The target is a PqqA binding protein from Gammaproteobacteria, possibly a single domain of the full protein. Its modelled site combines a stretch of β-strand, the adjoining loops and nearby helices.

Target sequence: MSELLQTSGMDRTQVPRIEKHFRFQWEPAQDCYVLLYPEGMIKMNGSAGEILAVCDGERSIDDIIDLLQTKFPDAGDLADDILEFLTVAHEKRWIAVN

Starting nanobody (VHH): DVQLVESGGGLVQPGGSLRLSCAASGFTFSKYSMGWFRQAPGKEREFIGAISRDGSIIYYAVSEKGRFTISRDNSKNTLYLQMNSLRPEDTAVYYCAALGDRVPSPDAGEYDYWGQGTLVTVSS

Structure prediction before any mutation:
Amino acid sequence: MSELLQTSGMDRTQVPRIEKHFRFQWEPAQDCYVLLYPEGMIKMNGSAGEILAVCDGERSIDDIIDLLQTKFPDAGDLADDILEFLTVAHEKRWIAVN
Amino acid sequence: DVQLVESGGGLVQPGGSLRLSCAASGFTFSKYSMGWFRQAPGKEREFIGAISRDGSIIYYAVSEKGRFTISRDNSKNTLYLQMNSLRPEDTAVYYCAALGDRVPSPDAGEYDYWGQGTLVTVSS
């Protein structure tokens, strides 16, 4: 292999799950998703929260893409956006993959 | 040249509120995550919170305990920090910072550009 890749890319067959030291939950009073951890919290809305909500350690990335495309049929092609988010989430250790 | 200019600081009584602004120029604001930090006299710089490029992801440090709200207006190239229920321990110089990354970070060392700060004094 003569060509170096910049970072390990996400493979659509991988199965993401939220890292165990986070608590992921919906906050009705704030109308958003949150990741809670000892040093703080991360509030997220829109697509970021919806993607994490289906990272359950049982769905592959392909399954997540299909699920979210069905849930948001007017959003256009979401695959690249989902892959980009999951790549960053993995780098930040919000999620782990098998 | 990149500039981040904080404003809105001043003297406020405990229990009061203050809204800080950070005006950005010299770079494409909408492509940067933004953060707020503060430094009290004799202490190390402390992370307050940060917001992604489109505002969809917002970090808050546990120390502010839900009293602060971070927002941004990309059409005005401005970052905001709404501070409520202010306490004497919130007295510090408040800094905004910019990071060329999709996801914001609590680590001050990752930020590319920094403002000069605005002083907030909470005194009874």
């Amino acid at each position: 292999m003569s060509e170096l890749l910049q970072t390990s890319g996400m493979d659509r067959t991988q199965v993401p799950r939220i890292e165990k030291h986070f608590r992921f939950q919906w906050e009705p009073a704030q109308d958003c998703y949150v990741l809670l951890y000892p040093e703080g919290m991360i509030k997220m809305n829109g697509s970021a929260g919806e993607i994490l909500a289906v990272c359950d350690g049982e769905r592959s990335i392909d399954d997540i893409i299909d699920l979210l495309q069905t849930k948001f049929p007017d959003a256009g092609d979401l695959a690249d956006d989902i892959l980009e988010f999951l790549t960053v989430a993995h780098e930040k250790r919000w999620i782990a993959v098998n | 040249d990149v500039q981040l200019v904080e404003s809105g600081g001043g003297l406020v009584q405990p229990g009061g509120s203050l809204r800080l602004s950070c005006a950005a120029s010299g770079f494409t604001f909408s492509k940067y995550s933004m953060g707020w930090f503060r430094q009290a006299p004799g202490k190390e710089r402390e992370f307050i919170g940060a917001i992604s490029r489109d505002g969809s992801i917002i970090y808050y440090a546990v120390s502010e305990k839900g009293r602060f709200t971070i927002s941004r207006d990309n059409s005005k190239n401005t970052l905001y920090l709404q501070m409520n229920s202010l306490r004497p321990e919130d007295t510090a110089v408040y800094y905004c910072a910019a990071l060329g990354d999709r996801v914001p970070s609590p680590d001050a060392g990752e930020y590319d550009y920094w403002g000069q700060g605005t002083l907030v004094t909470v005194s009874s």

Numbering is sequential along each chain, not an antibody scheme. The site comprises target Y37 through N45, plus A48, E84, V88, K92 and W94. Every verdict on binding comes from a predicted interface, so structures and outcomes alike are computed, not measured. Each variant is compared with the parent, the best design so far, and its substitutions carry forward only if it ranks better.

## Variant 1

What happens when R53Y and Y59R in CDR2 are combined with E110R in CDR3? The starting nanobody cannot be placed reliably on the target, so the old residues have no known partners.

The variant ranks worse. Its placement is also uncertain, which leaves no contacts to explain the result.

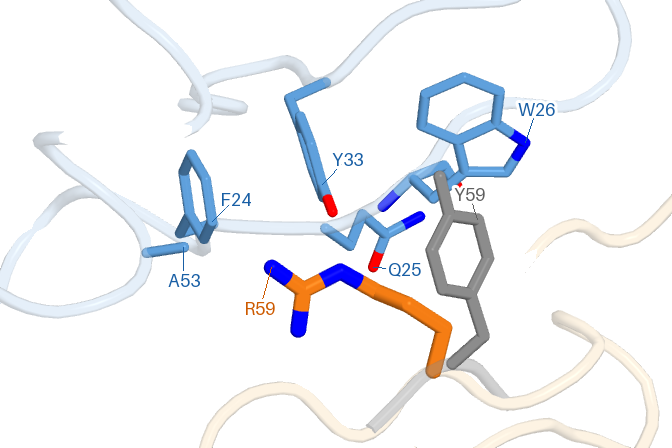
Binder Y59R near target F24, W26 and Y33, with the old binder laid onto the new pose (old side chain gray, new orange, target residues blue). Each close-up shows one of several predicted models, with close polar atoms joined by dashes; the description keeps to bonds found in a majority of the models.

## Variant 2

How does the conservative CDR2 substitution I57L fare, with the partners of I57 still unknown?

It is predicted to be deleterious. Leucine only moves the side chain's branch point, and without a dependable pose the cause remains open.

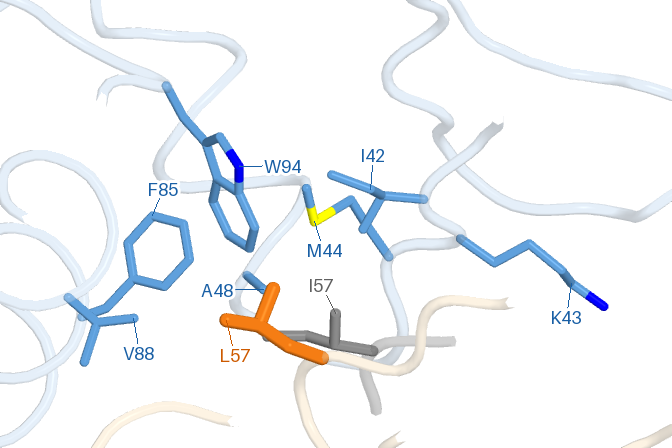
Binder I57L among target I42, M44, A48 and W94.

## Variant 3

R102E reverses a CDR3 charge that has no established partner. What is the effect?

The variant ranks far better and becomes the parent. The nanobody now takes a well-defined pose, with its E102 close to target E84. Like charges ordinarily repel, so this contact does not explain the gain.

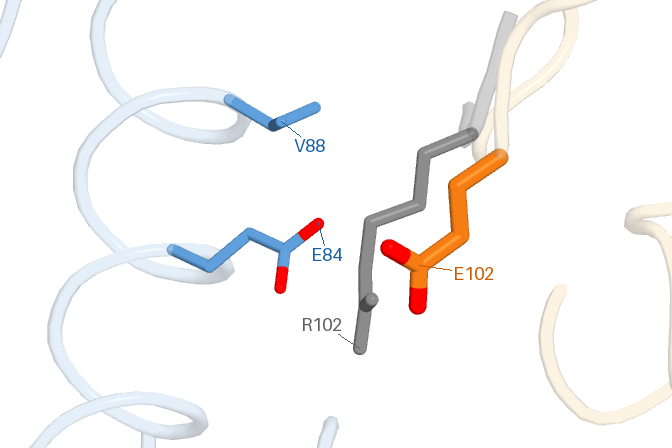
Binder R102E beside target E84 and V88.

## Variant 4

Binder L99 and G100 make no consistent target contact, while E102 lies near target E84. What do L99R, G100R and E102R do together?

The predicted effect is strongly negative, and the pose becomes uncertain. CDR3 may tolerate added positive charge poorly, though the three substitutions cannot be separated here.

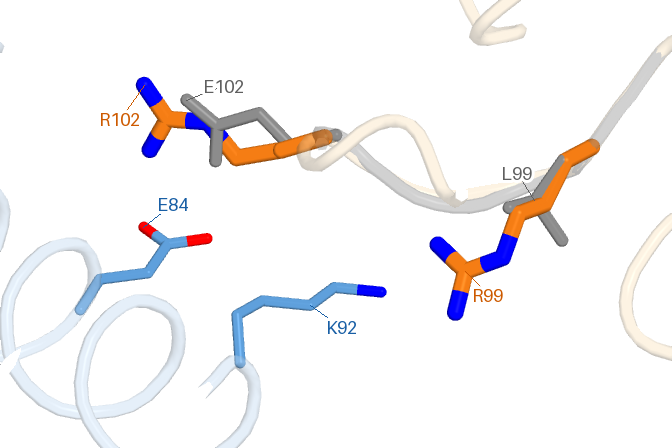
Binder E102R and L99R near target E84 and K92, with the variant laid onto the parent's pose.

## Variant 5

In CDR2, I58 forms a backbone hydrogen bond with the backbone of target K43. Does I58Q matter?

It is predicted to be neutral, and the parent stays. Q58 makes the same bond, probably because the pairing uses only main-chain atoms.

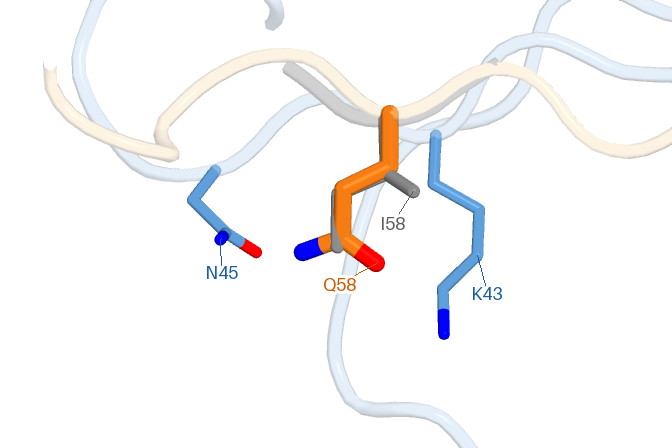
Binder I58Q beside target K43 and N45.

## Variant 6

Binder Y59 rests against target I42 and W94 and hydrogen-bonds to W94. What follows when Y59F removes its hydroxyl?

The substitution is predicted to be beneficial and is carried forward. F59 loses the hydrogen bond but keeps both packing partners, and binder I57 gains contact with target M44. This largely nonpolar patch seems to prefer a ring without a polar group.

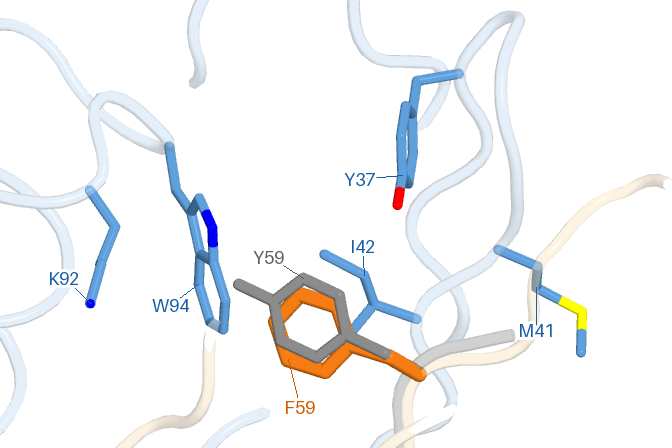
Binder Y59F among target Y37, I42 and W94.

## Variant 7

Binder I57 contacts target M44, A48 and W94, I58 pairs with the backbone of target K43, and F59 meets target I42 and W94. How do I57L, I58T and F59Y fare together?

They rank far worse, with no reliable pose. F59Y undoes a favorable change and I57L was unfavorable in the starting design, so both may contribute, but their shares are unknown.

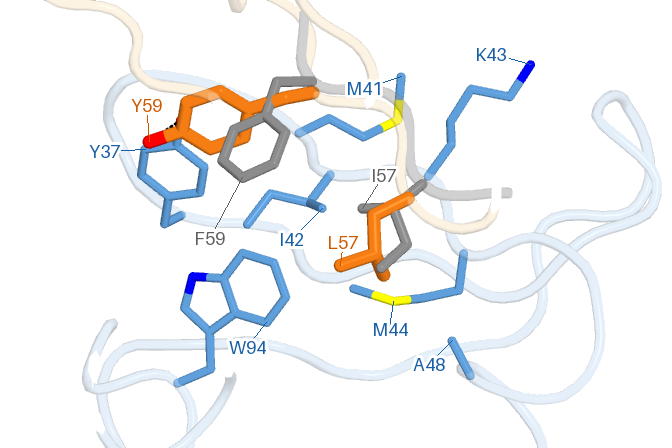
Binder I57L and F59Y among target I42, M44, A48 and W94.

## Variant 8

R53 in CDR2 has no lasting contact with the target. What does removing its charge with R53Q do?

The ranking is essentially unchanged, so the parent keeps R53. Q53 also finds no steady partner. Binder I57 loses its contact with target M44, which suggests that this contact matters little.

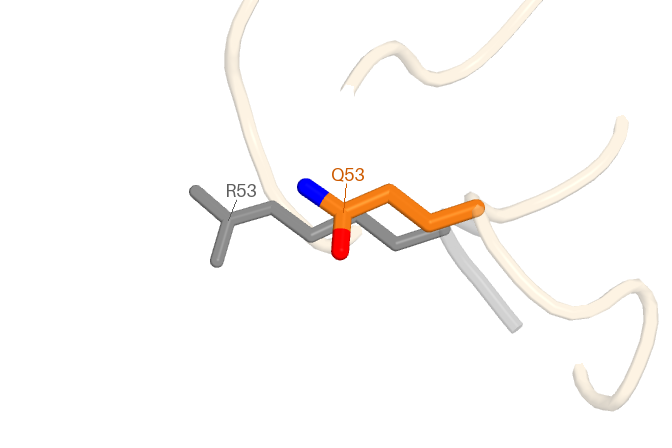
Binder R53Q, with no target residue close enough to be drawn.

## Variant 9

F59V puts a small branched side chain in place of the binder ring that lies against target I42 and W94. How does it rank?

It ranks worse. V59 still touches I42 but no longer W94, probably because valine is too short to span both.

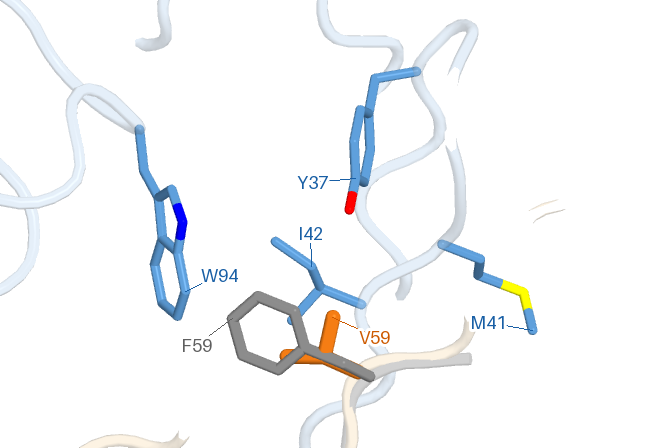
Binder F59V near target I42 and W94.

## Variant 10

E110 in CDR3 only grazes target K92. What is the effect of E110I?

It is predicted to be strongly deleterious, and the nanobody loses its defined placement. So faint a contact hardly explains this, although negative charge near K92 may help orient the loop.

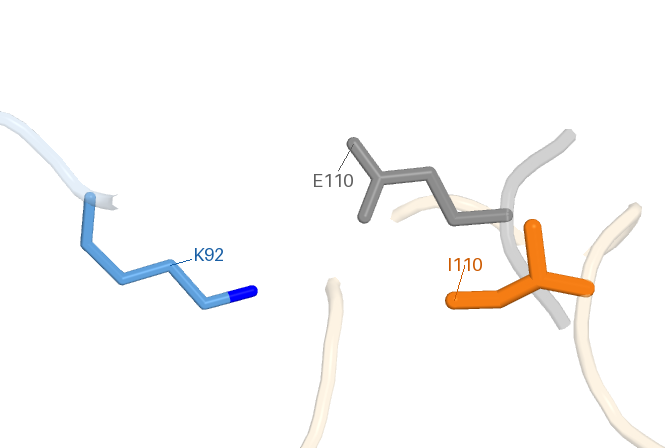
Binder E110I near target K92.

## Variant 11

What happens when I58D places an acid at the binder position that pairs with the backbone of target K43?

The variant ranks far worse and cannot be placed with confidence. Since glutamine is tolerated, losing hydrophobicity is an unlikely cause. Aspartate's charge or its poor fit to β-strand geometry may disturb the pairing.

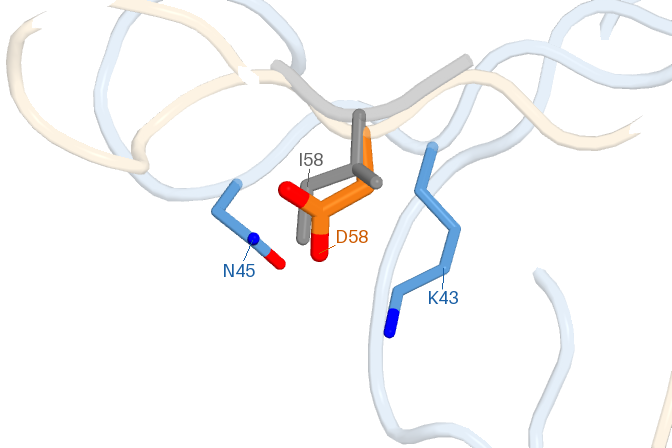
Binder I58D beside target K43 and N45.

## Variant 12

Binder R53 and A108 have no steady target partners, while D101 in CDR3 forms a salt bridge with target K92. What do R53Q, D101E and A108E do together?

The predicted effect is positive, and all three enter the parent. E101 keeps the salt bridge, Q53 and E108 make no steady contact, and binder I57 loses touch with target M44. Glutamate's longer reach or the more negative charge may help, but no single substitution can be credited.

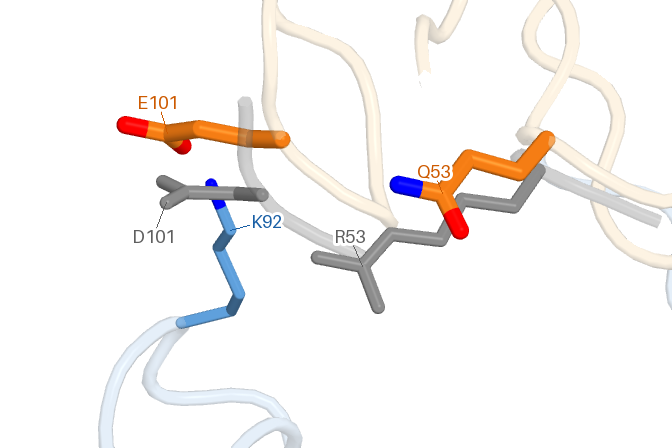
Binder D101E and R53Q, shown with target K92.

## Variant 13

In CDR2, G55 brushes target N45, while S56 and I58 pair through their backbones with target N45 and K43, respectively. How do G55T, S56G and I58Y fare?

The combination ranks worse. All these contacts persist, and Y58 adds packing against K43, so they do not explain the loss. Moving the glycine may change the loop's preferred shape.

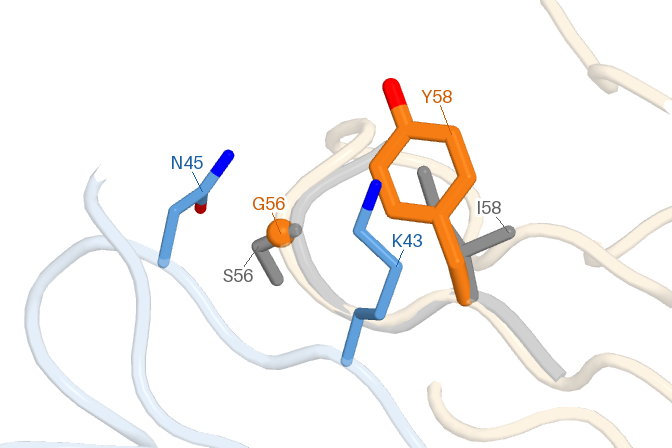
Binder I58Y and S56G beside target K43 and N45.

## Variant 14

Binder S56 shares a backbone hydrogen bond with target N45. What does the much larger side chain of S56W bring?

Its predicted effect is strongly negative. W56 keeps the bond and adds contact with target N45 and G46, so no lost interaction accounts for this. The bulky ring may strain the loop.

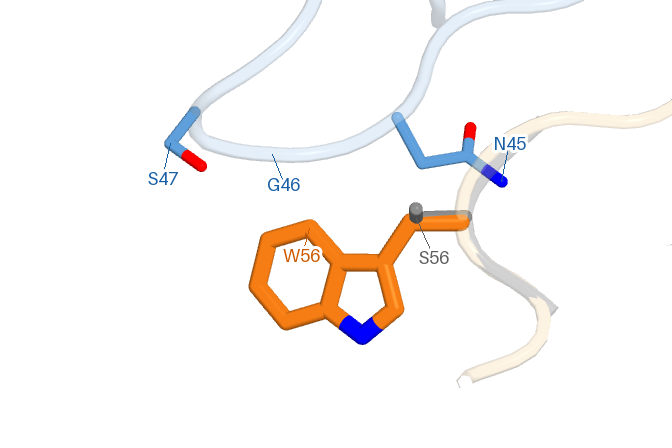
Binder S56W beside target N45, G46 and S47.

## Variant 15

V103 in CDR3 nestles among target V88, K92 and W94. How does V103K compare?

It ranks far worse, and the pose is no longer dependable. A likely reason is that lysine brings a charge into a mostly nonpolar patch, next to the target's own positive K92.

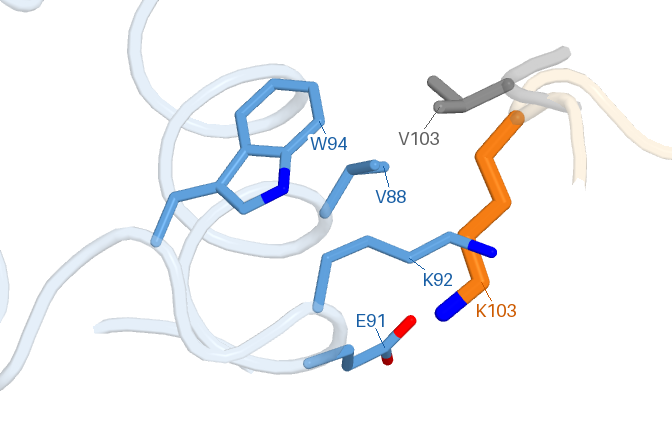
Binder V103K near target V88, K92 and W94, with the variant laid onto the parent's pose.

## Variant 16

Binder E102 sits near the like charge of target E84. What does E102R do on its own?

It is predicted to be strongly deleterious, even though R102 forms a salt bridge with E84. The contacts do not explain this, but it agrees with variant 3. The overall charge or shape of CDR3 may outweigh the local pairing.

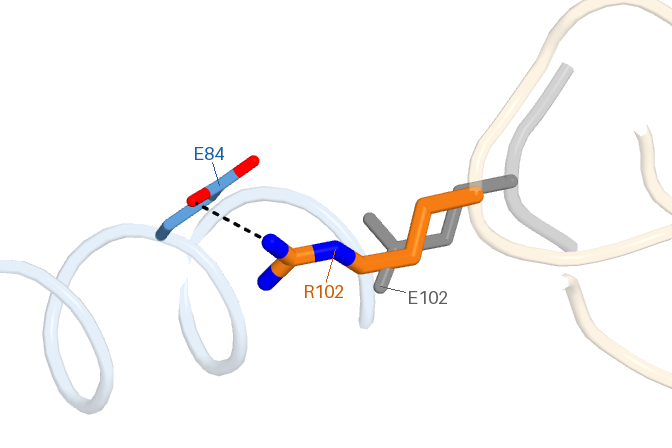
Binder E102R beside target E84.

## Variant 17

Binder F59 touches target I42 and W94, E101 bridges to target K92, and E102 neighbors target E84. What happens when F59Y, E101D and E102R restore the starting residues?

The variant ranks far worse. Y59 keeps the packing and regains its hydrogen bond to W94, D101 only skims K92, and R102 lies against E84 in a salt bridge. Since E102R alone causes a large drop, it could account for much of this one.

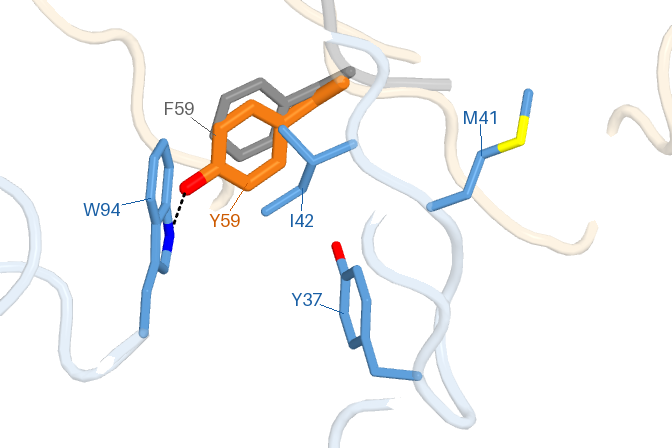
Binder F59Y among target Y37, M41, I42 and W94.

## Variant 18

F59L exchanges the binder ring that contacts target I42 and W94 for an aliphatic side chain. What is the result?

The predicted effect is negative. Like valine, leucine keeps I42 but loses W94, suggesting that an aromatic ring is better shaped to reach both.

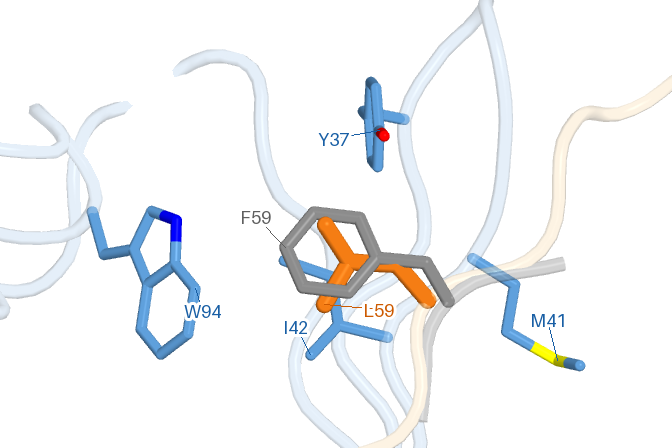
Binder F59L near target I42 and W94.

## The resulting design

The best design is variant 12, which carries R53Q, Y59F, D101E, R102E and A108E. It ranks far better than the start and has a confidently predicted interface.

Final sequence: DVQLVESGGGLVQPGGSLRLSCAASGFTFSKYSMGWFRQAPGKEREFIGAISQDGSIIFYAVSEKGRFTISRDNSKNTLYLQMNSLRPEDTAVYYCAALGEEVPSPDEGEYDYWGQGTLVTVSS

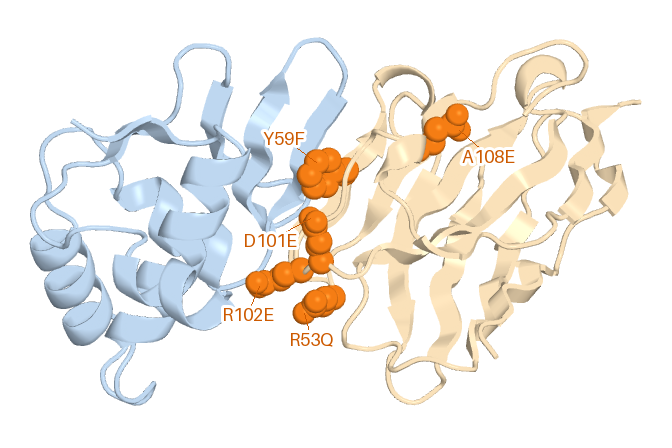
The final complex, with the target pale blue, the binder pale orange and the side chains that differ from the start as orange spheres.

The predictions favor a binder that pairs its backbone along the target's strand and flanking loops. Binder S56, I58, Y60 and V62 bond to target N45, K43, M41 and E39, respectively. Framework residues Y60 and V62 also add packing, though neither is varied here. Serine is preferred to tryptophan at 56, and isoleucine or glutamine to aspartate at 58.

Around target W94, the predictions favor nonpolar binder side chains: I57, which also meets target A48, F59, which spans to target I42, and V103, which lies against target V88 and K92. Tyrosine, valine and leucine at 59 all rank worse, and lysine at 103 far worse.

They also favor an acidic CDR3, with an acid at 101 bridging to target K92 and glutamates at 102 and 110. Added positive charge in this loop is best avoided, even where the model shows it forming a salt bridge.